Mutating a nanobody against a bacterial helix-turn-helix protein

The starting design was a nanobody modelled with its CDR2 and CDR3 loops against an HTH cro/C1-type domain-containing protein from bacteria. All structures and effects on binding described here came from computation, not from experiment.

Target: MSTETIGEKLRHIREEKELPLRKVAALLDIDVAILSKMERGERRITKEVVLKLADIYGYNADDLLVSFLSDKILYEIQDEDLGIEALKVAEERAKYIKANKKK

Starting nanobody: QVKLQESGGGLVQPGGSLRLSCASSVPISRLSITGWYRQAPGKQRELVAGIFSDGDLEYADSVKGRFTISRDDAKNTVFLQMNSLTTEDTAVYYCNAGLKRGGLLFDYWGQGTQVTVSS

A model of the two together, with the target as the first chain:
């Protein structure tokens, strides 16, 4: 359900808007094959490309950036037995830090 | 775990050629993409060329027509033929491989090999 990668999410958005790969690749100034590989997780997608696609698709950029960051976090913890536990601690620490920034 | 070892760097005059090699501890066909990045002093690491598992190629605009990436699956090796070199090609060249696991693309890097283009 909510286990899709950023590439898969971008592909589904493009398909839902009925945009062909060649049109989007042209707007990004990249080869069609490269965009296809990005969508399939076979080519790294940069934050810059994610933001450009948000603009092209008229899609919420924050939502796409959350998906992009989620993939990066999973990359770091995927092979760690304690990865989920560490993520829970990191979330609590982030909430504490944010609360104290308000003074 | 993917281990990558570069070789073939060195000093060359402008207009010259070099051939870089990258030996992989796993078959190249199992890697989603294998290729080369470079980093000049004070600059960000940038893609130079890549070869995908299906044989598709990717080149940076600055090297198109001058550099050729290829692979030898029997030797688990990727090559970068660099022709018509200029001083702007001076950088440390890194072999890079992407392995797809669980939908995510994991990067592996070699130690780097210096290419210096100087009169």
């Amino acid at each position: 359900m909510s286990t899709e990668t950023i590439g898969e999410k971008l592909r589904h958005i493009r398909e839902e808007k009925e945009l062909p790969l060649r049109k989007v690749a042209a707007l990004l100034d990249i080869d069609v094959a490269i965009l296809s590989k990005m969508e399939r997780g076979e080519r790294r997608i940069t934050k810059e490309v994610v933001l450009k696609l948000a603009d092209i698709y008229g899609y919420n950029a924050d939502d796409l950036l959350v998906s992009f960051l989620s993939d990066k976090i999973l990359y770091e913890i995927q092979d760690e037995d304690l990865g989920i536990e560490a993520l829970k601690v990191a979330e609590e620490r982030a909430k504490y830090i944010k609360a104290n920034k308000k003074k | 775990q993917v281990k990558l070892q570069e070789s073939g760097g060195g000093l060359v005059q402008p207009g010259g050629s070099l051939r870089l090699s990258c030996a992989s501890s796993v078959p190249i066909s199992r890697l989603s993409i294998t290729g080369w990045y470079r980093q000049a002093p004070g600059k960000q690491r940038e893609l130079v060329a890549g070869i995908f598992s299906d044989g598709d190629l990717e080149y940076a605009d600055s090297v198109k027509g001058r550099f050729t990436i290829s692979r030898d699956d029997a030797k688990n090796t990727v090559f970068l033929q660099m022709n018509s070199l200029t001083t702007e090609d001076t950088a440390v060249y890194y072999c890079n491989a992407g392995l797809k696991r669980g939908g995510l693309l994991f990067d592996y890097w070699g130690q780097g090999t210096q290419v210096t283009v100087s009169s």

Residues were numbered sequentially along each chain, not by an antibody scheme. In CDR2, Phe52 lay against target Ile34, Lys37 and Arg43, Asp54 and Asp56 formed salt bridges with Lys37, and Glu58 formed one with Arg43. CDR3 reached from target Arg40 and Arg44 to the stretch between Asp71 and Asp79. Each mutant was compared with its parent, the best design up to that point.

Asp54Asn/Phe106Val was a much poorer predicted binder and could not be placed reliably on the target. Asn54 lacked the charge that had paired with target Lys37, and Val106 lacked the ring that had rested on target Tyr75 and Gln78. Either loss could have been responsible.

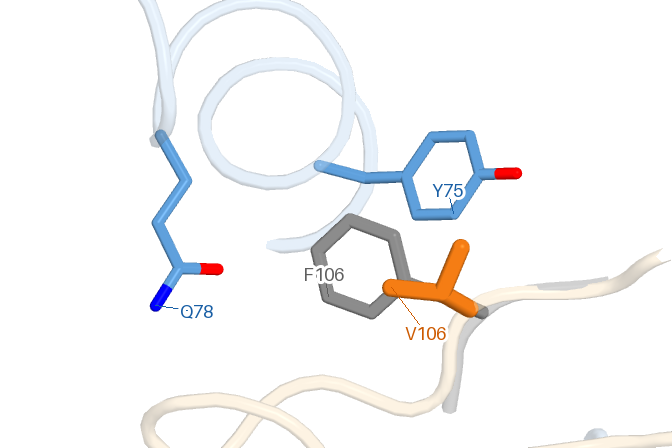
Phe106Val laid onto the parent's pose by target Tyr75 and Gln78, with the old side chain gray, the new one orange and target residues blue. Here and below, any dashes link polar atoms that lie close in one sampled model; the text goes by what most predictions agree on, which may be fewer bonds.

With Lys100Glu/Leu104Arg, predicted affinity fell and the pose became uncertain. Lys100 had hydrogen-bonded to the backbone of target Arg40, and Leu104 had lain against target Asp71 and Leu74. Glutamate cannot donate a hydrogen bond as lysine does, and arginine may have suited the partly nonpolar patch poorly.

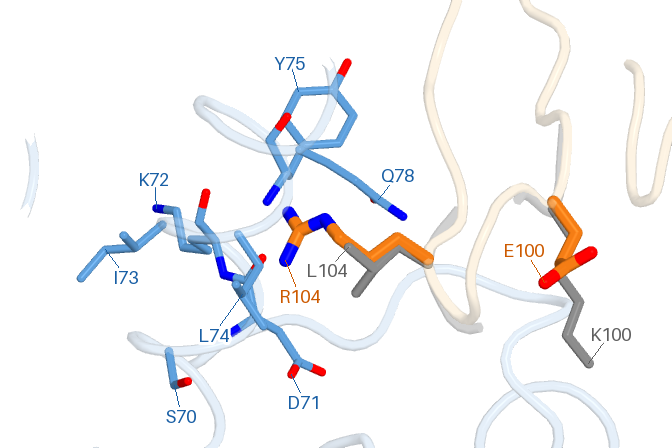
Lys100Glu/Leu104Arg laid onto the parent's pose, near target Asp71, Leu74, Tyr75 and Gln78.

Gly103Arg/Phe106Tyr gave a predicted gain and became the parent. Gly103 had only grazed target Thr5, whereas Arg103 formed a salt bridge with target Glu8 and a hydrogen bond to the Thr3 backbone. Tyr106 kept the ring against target Tyr75 and Gln78 and added a hydrogen bond to Gln78. Both mutations added polar contacts, so neither could be credited alone.

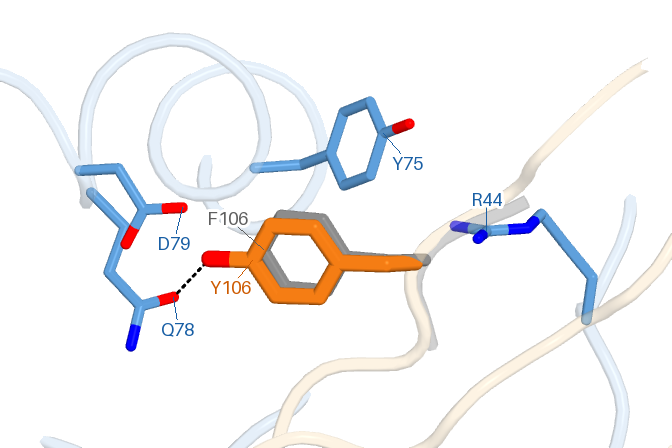
Phe106Tyr with target Arg44, Tyr75, Gln78 and Asp79.

Asp56Thr/Asp107Trp caused a large predicted loss, leaving no dependable pose. Asp56 had paired with target Lys37, while Asp107 had paired with target Arg44 and made a backbone hydrogen bond to Tyr75. Removing both acids from a basic surface probably hurt, as might the bulk of tryptophan.

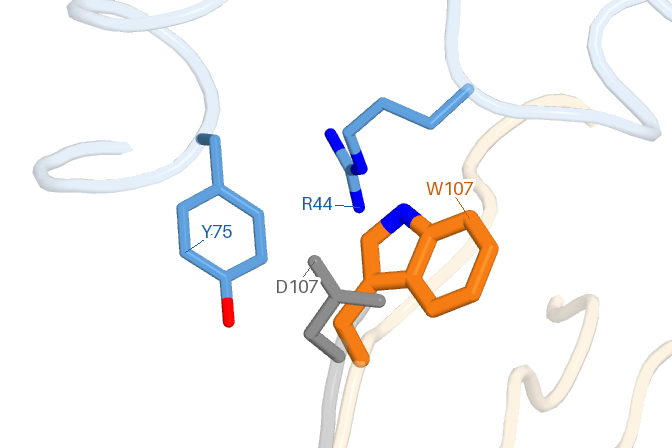
Asp107Trp laid onto the parent's pose by target Arg44 and Tyr75.

Arg103Lys/Leu104Phe left predicted affinity about the same, and the parent was retained. Lys103 preserved the salt bridge to target Glu8, exchanging the Thr3 hydrogen bond for contact with Thr5 and Glu8. Phe104 stayed on target Leu74 but touched Gln78 instead of Asp71. Keeping one residue positive and the other hydrophobic apparently sufficed.

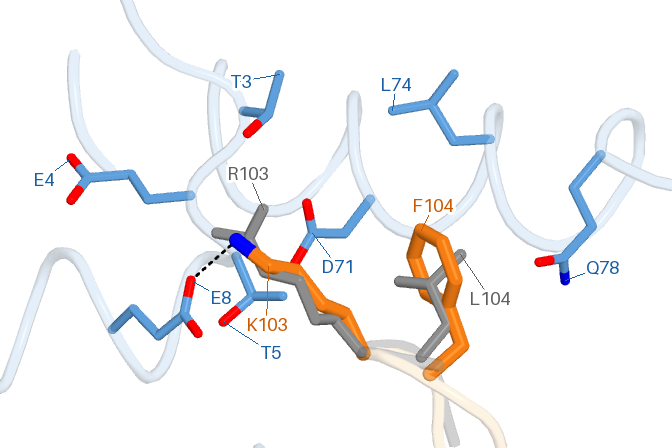
Arg103Lys/Leu104Phe with target Thr3, Thr5, Glu8, Asp71, Leu74 and Gln78.

Predicted affinity dropped sharply with Phe52Ile/Tyr106Pro, for which no convincing complex emerged. Phe52 had covered target Ile34, Lys37 and Arg43, and Tyr106 had engaged target Tyr75 and Gln78. Both rings were lost together, and proline may also have distorted CDR3.

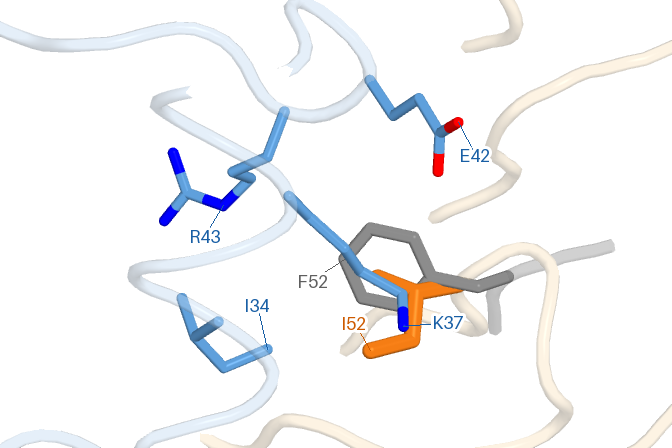
Phe52Ile laid onto the parent's pose by target Ile34, Lys37, Glu42 and Arg43.

Asn96Tyr/Arg101His was a better predicted binder and was carried forward. Position 96 made no consistent target contact with either side chain. His101 replaced a salt bridge to target Asp79 with a hydrogen bond, and nanobody Lys100 came to rest against target Gly41. These contacts did not clearly explain the gain; a shift in the loop was one possibility.

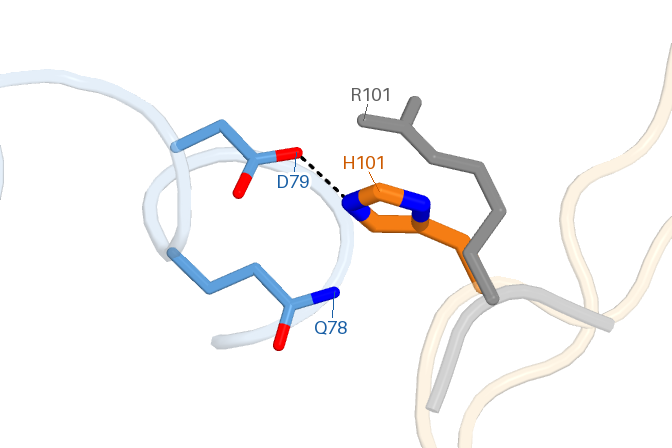
Arg101His with target Gln78 and Asp79.

Ile33Val made no appreciable difference to predicted affinity and was not kept. This CDR1 residue had only brushed target Glu42 and Arg43, and valine still brushed Glu42, so the shorter side chain seemingly had little to lose.

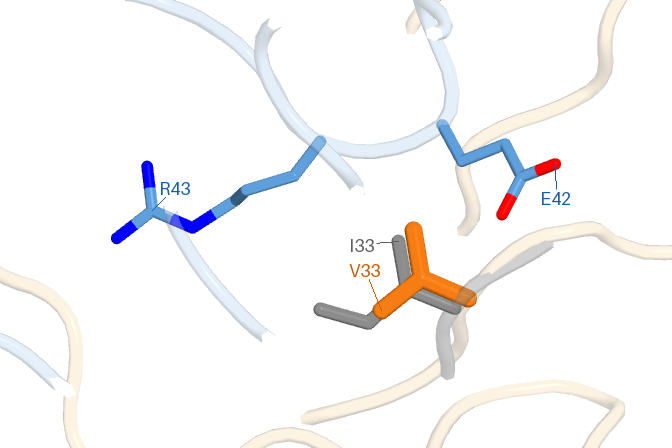
Ile33Val with target Glu42 and Arg43.

Asp54Tyr produced a large predicted loss, and the model no longer settled on a pose. A bulky neutral ring had replaced an acid paired with target Lys37. As a single mutation, it showed that position 54 mattered. Together with the earlier Asn54 mutant, it suggested a need for the negative charge.

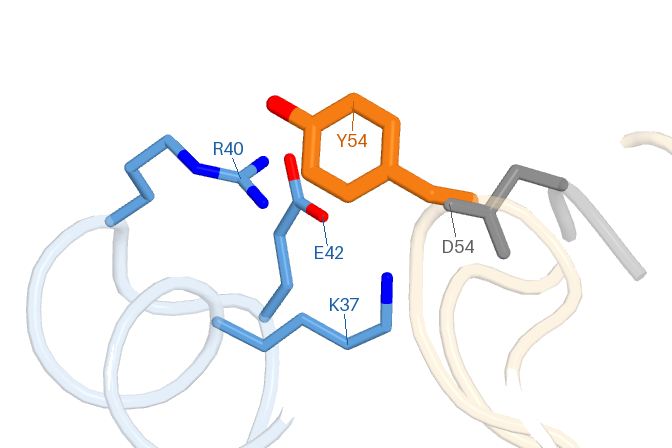
Asp54Tyr laid onto the parent's pose by target Lys37, Arg40 and Glu42.

Arg103Asp/Leu105Tyr was a far poorer predicted binder, without a trustworthy pose. Asp103 put a negative charge where arginine had paired with target Glu8, inviting repulsion. Leu105 had fitted against target Glu42, Arg43 and Arg44, with a backbone hydrogen bond to Arg44, and tyrosine may have been too large there.

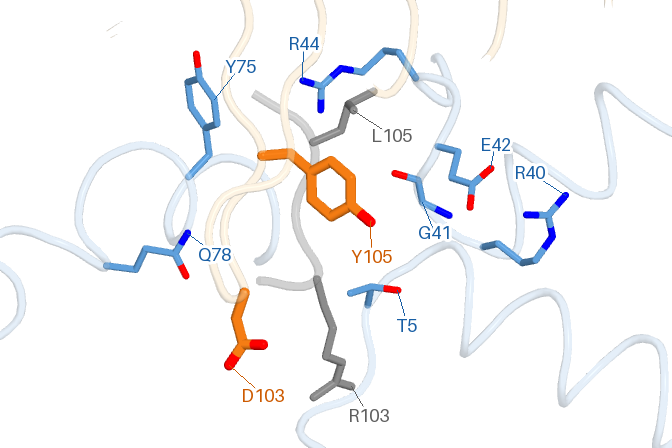
Arg103Asp/Leu105Tyr laid onto the parent's pose, near target Thr5, Glu42, Arg44 and Tyr75.

Predicted affinity rose with Gly102Asn, which became the parent. Gly102 had made no lasting contact, and Asn102 only skimmed target Gln78 and Asp79, but its neighbours changed. His101 gained a backbone hydrogen bond to target Gln78, Arg103 settled against Thr5 and Leu104 reached Tyr75, while Lys100 left Gly41. Replacing the flexible glycine may have favored a better-fitting loop shape.

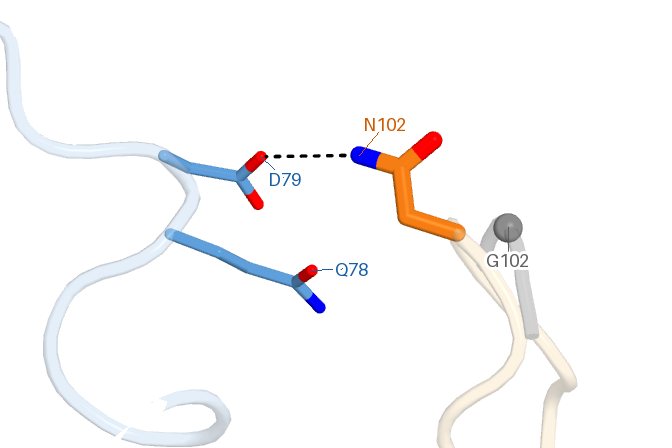
Gly102Asn with target Gln78 and Asp79.

Ile33Asn/Asp56Tyr was about equal to the parent in predicted affinity and was set aside. Asn33 turned a glancing contact into a hydrogen bond to the backbone of target Glu42. Tyr56 gave up the Lys37 salt bridge but hydrogen-bonded to target Asp31 and lay across Ala33, Ile34 and Lys37. Meanwhile nanobody Phe52, Glu58 and Arg103 lost their packing against target Arg43, Ile34 and Thr5, respectively. Gains and losses appeared to cancel, so an acid at 56 was not indispensable.

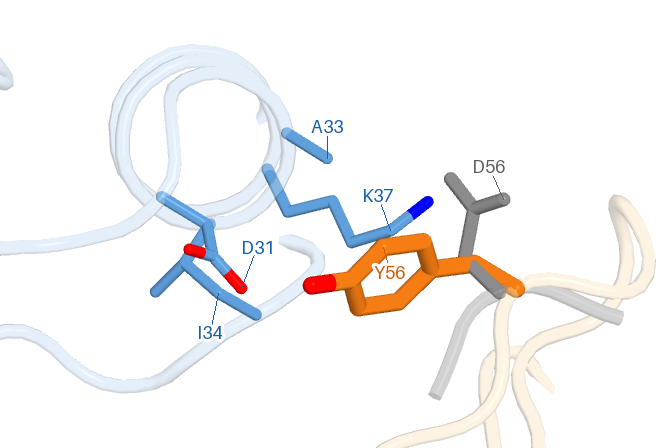
Asp56Tyr with target Asp31, Ala33, Ile34 and Lys37.

With Arg103Tyr/Tyr106His, predicted affinity fell steeply. Tyr103 merely leaned on target Thr3, losing the hydrogen bond there, the Thr5 contact and the Glu8 salt bridge. His106 still engaged target Tyr75 and Gln78 but lacked the parent's hydrogen bond to the Tyr75 backbone, and nanobody Leu105 left target Glu42. Position 103 lost more, though its share was not isolated.

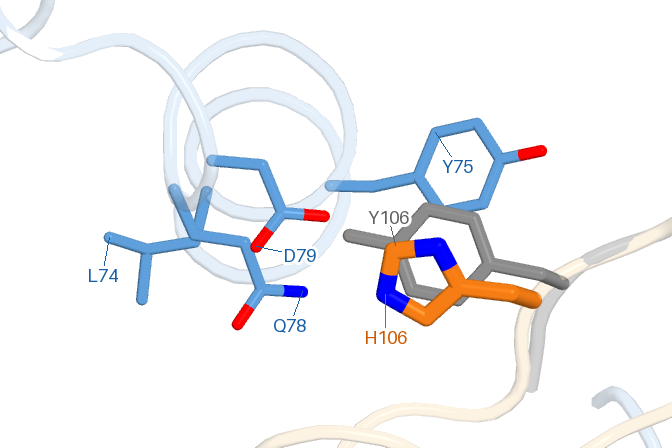
Tyr106His with target Leu74, Tyr75, Gln78 and Asp79.

Leu104Pro alone brought a large predicted loss and an unresolved pose. Leucine had covered target Asp71, Leu74 and Tyr75. Proline has less reach and restricts the backbone, so it probably spoiled that packing, the loop's shape or both.

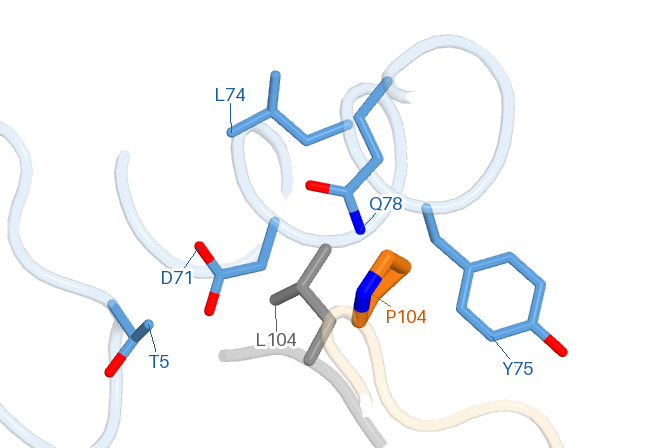
Leu104Pro laid onto the parent's pose by target Asp71, Leu74 and Tyr75.

Asp54Tyr/Leu104Asn was also a much poorer predicted binder that could not be positioned with confidence. It removed a salt bridge to target Lys37 and put a polar amide where leucine had met target Leu74 and Tyr75. Since Asp54Tyr had been very damaging alone, little could be concluded about Asn104.

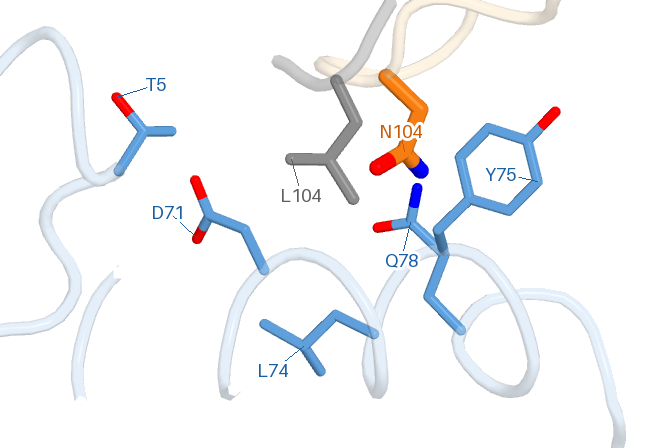
Leu104Asn laid onto the parent's pose by target Asp71, Leu74 and Tyr75.

Arg103His/Leu104Phe lowered predicted affinity greatly. His103 scarcely reached target Thr5 and Glu8, losing the salt bridge and the Thr3 hydrogen bond. Phe104 kept leucine's contacts and added target Gln78, but nanobody His101 lost its hydrogen bonds to Gln78 and Asp79, and Tyr106 lost its bond to the Tyr75 backbone. Phe104 had been tolerated beside Lys103 in an earlier parent, which made His103 the likelier cause.

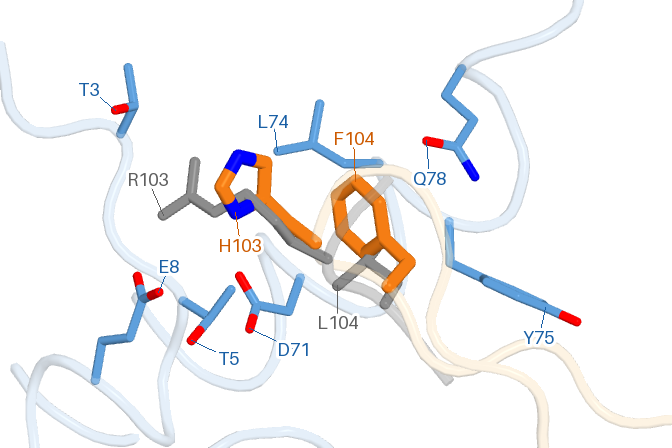
Arg103His/Leu104Phe with target Thr3, Thr5, Glu8, Asp71, Leu74, Tyr75 and Gln78.

The best design overall was Asn96Tyr/Arg101His/Gly102Asn/Gly103Arg/Phe106Tyr, with all its mutations in CDR3. It was a far better predicted binder than the start, although its modelled interface carried only moderate confidence.

Final nanobody: QVKLQESGGGLVQPGGSLRLSCASSVPISRLSITGWYRQAPGKQRELVAGIFSDGDLEYADSVKGRFTISRDDAKNTVFLQMNSLTTEDTAVYYCYAGLKHNRLLYDYWGQGTQVTVSS

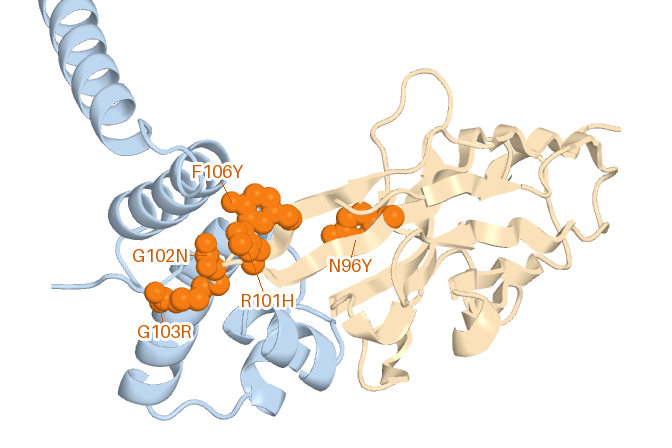
The final complex, with the target pale blue, the nanobody pale orange and the side chains that differ from the start as orange spheres.

The predictions favored acids facing the target's basic residues: Asp54 at Lys37 most clearly, with Asp107 at Arg44 and the untested Glu58 at Arg43. They favored a long, positive side chain at nanobody position 103 for target Glu8 and a hydrophobic one at 104 for Leu74. The best design also had Phe52 on target Ile34, Leu105 along Glu42 to Arg44, Tyr106 on Tyr75 and Gln78, and His101 and Asn102 beside Gln78 and Asp79. Positions 33 and 56 allowed some latitude. The clearest mutations to avoid were tyrosine at 54 and proline at 104. On the weaker evidence of double mutants, the predictions also disfavored acidic or aromatic residues at 103 and the loss of the rings at 52 and 106.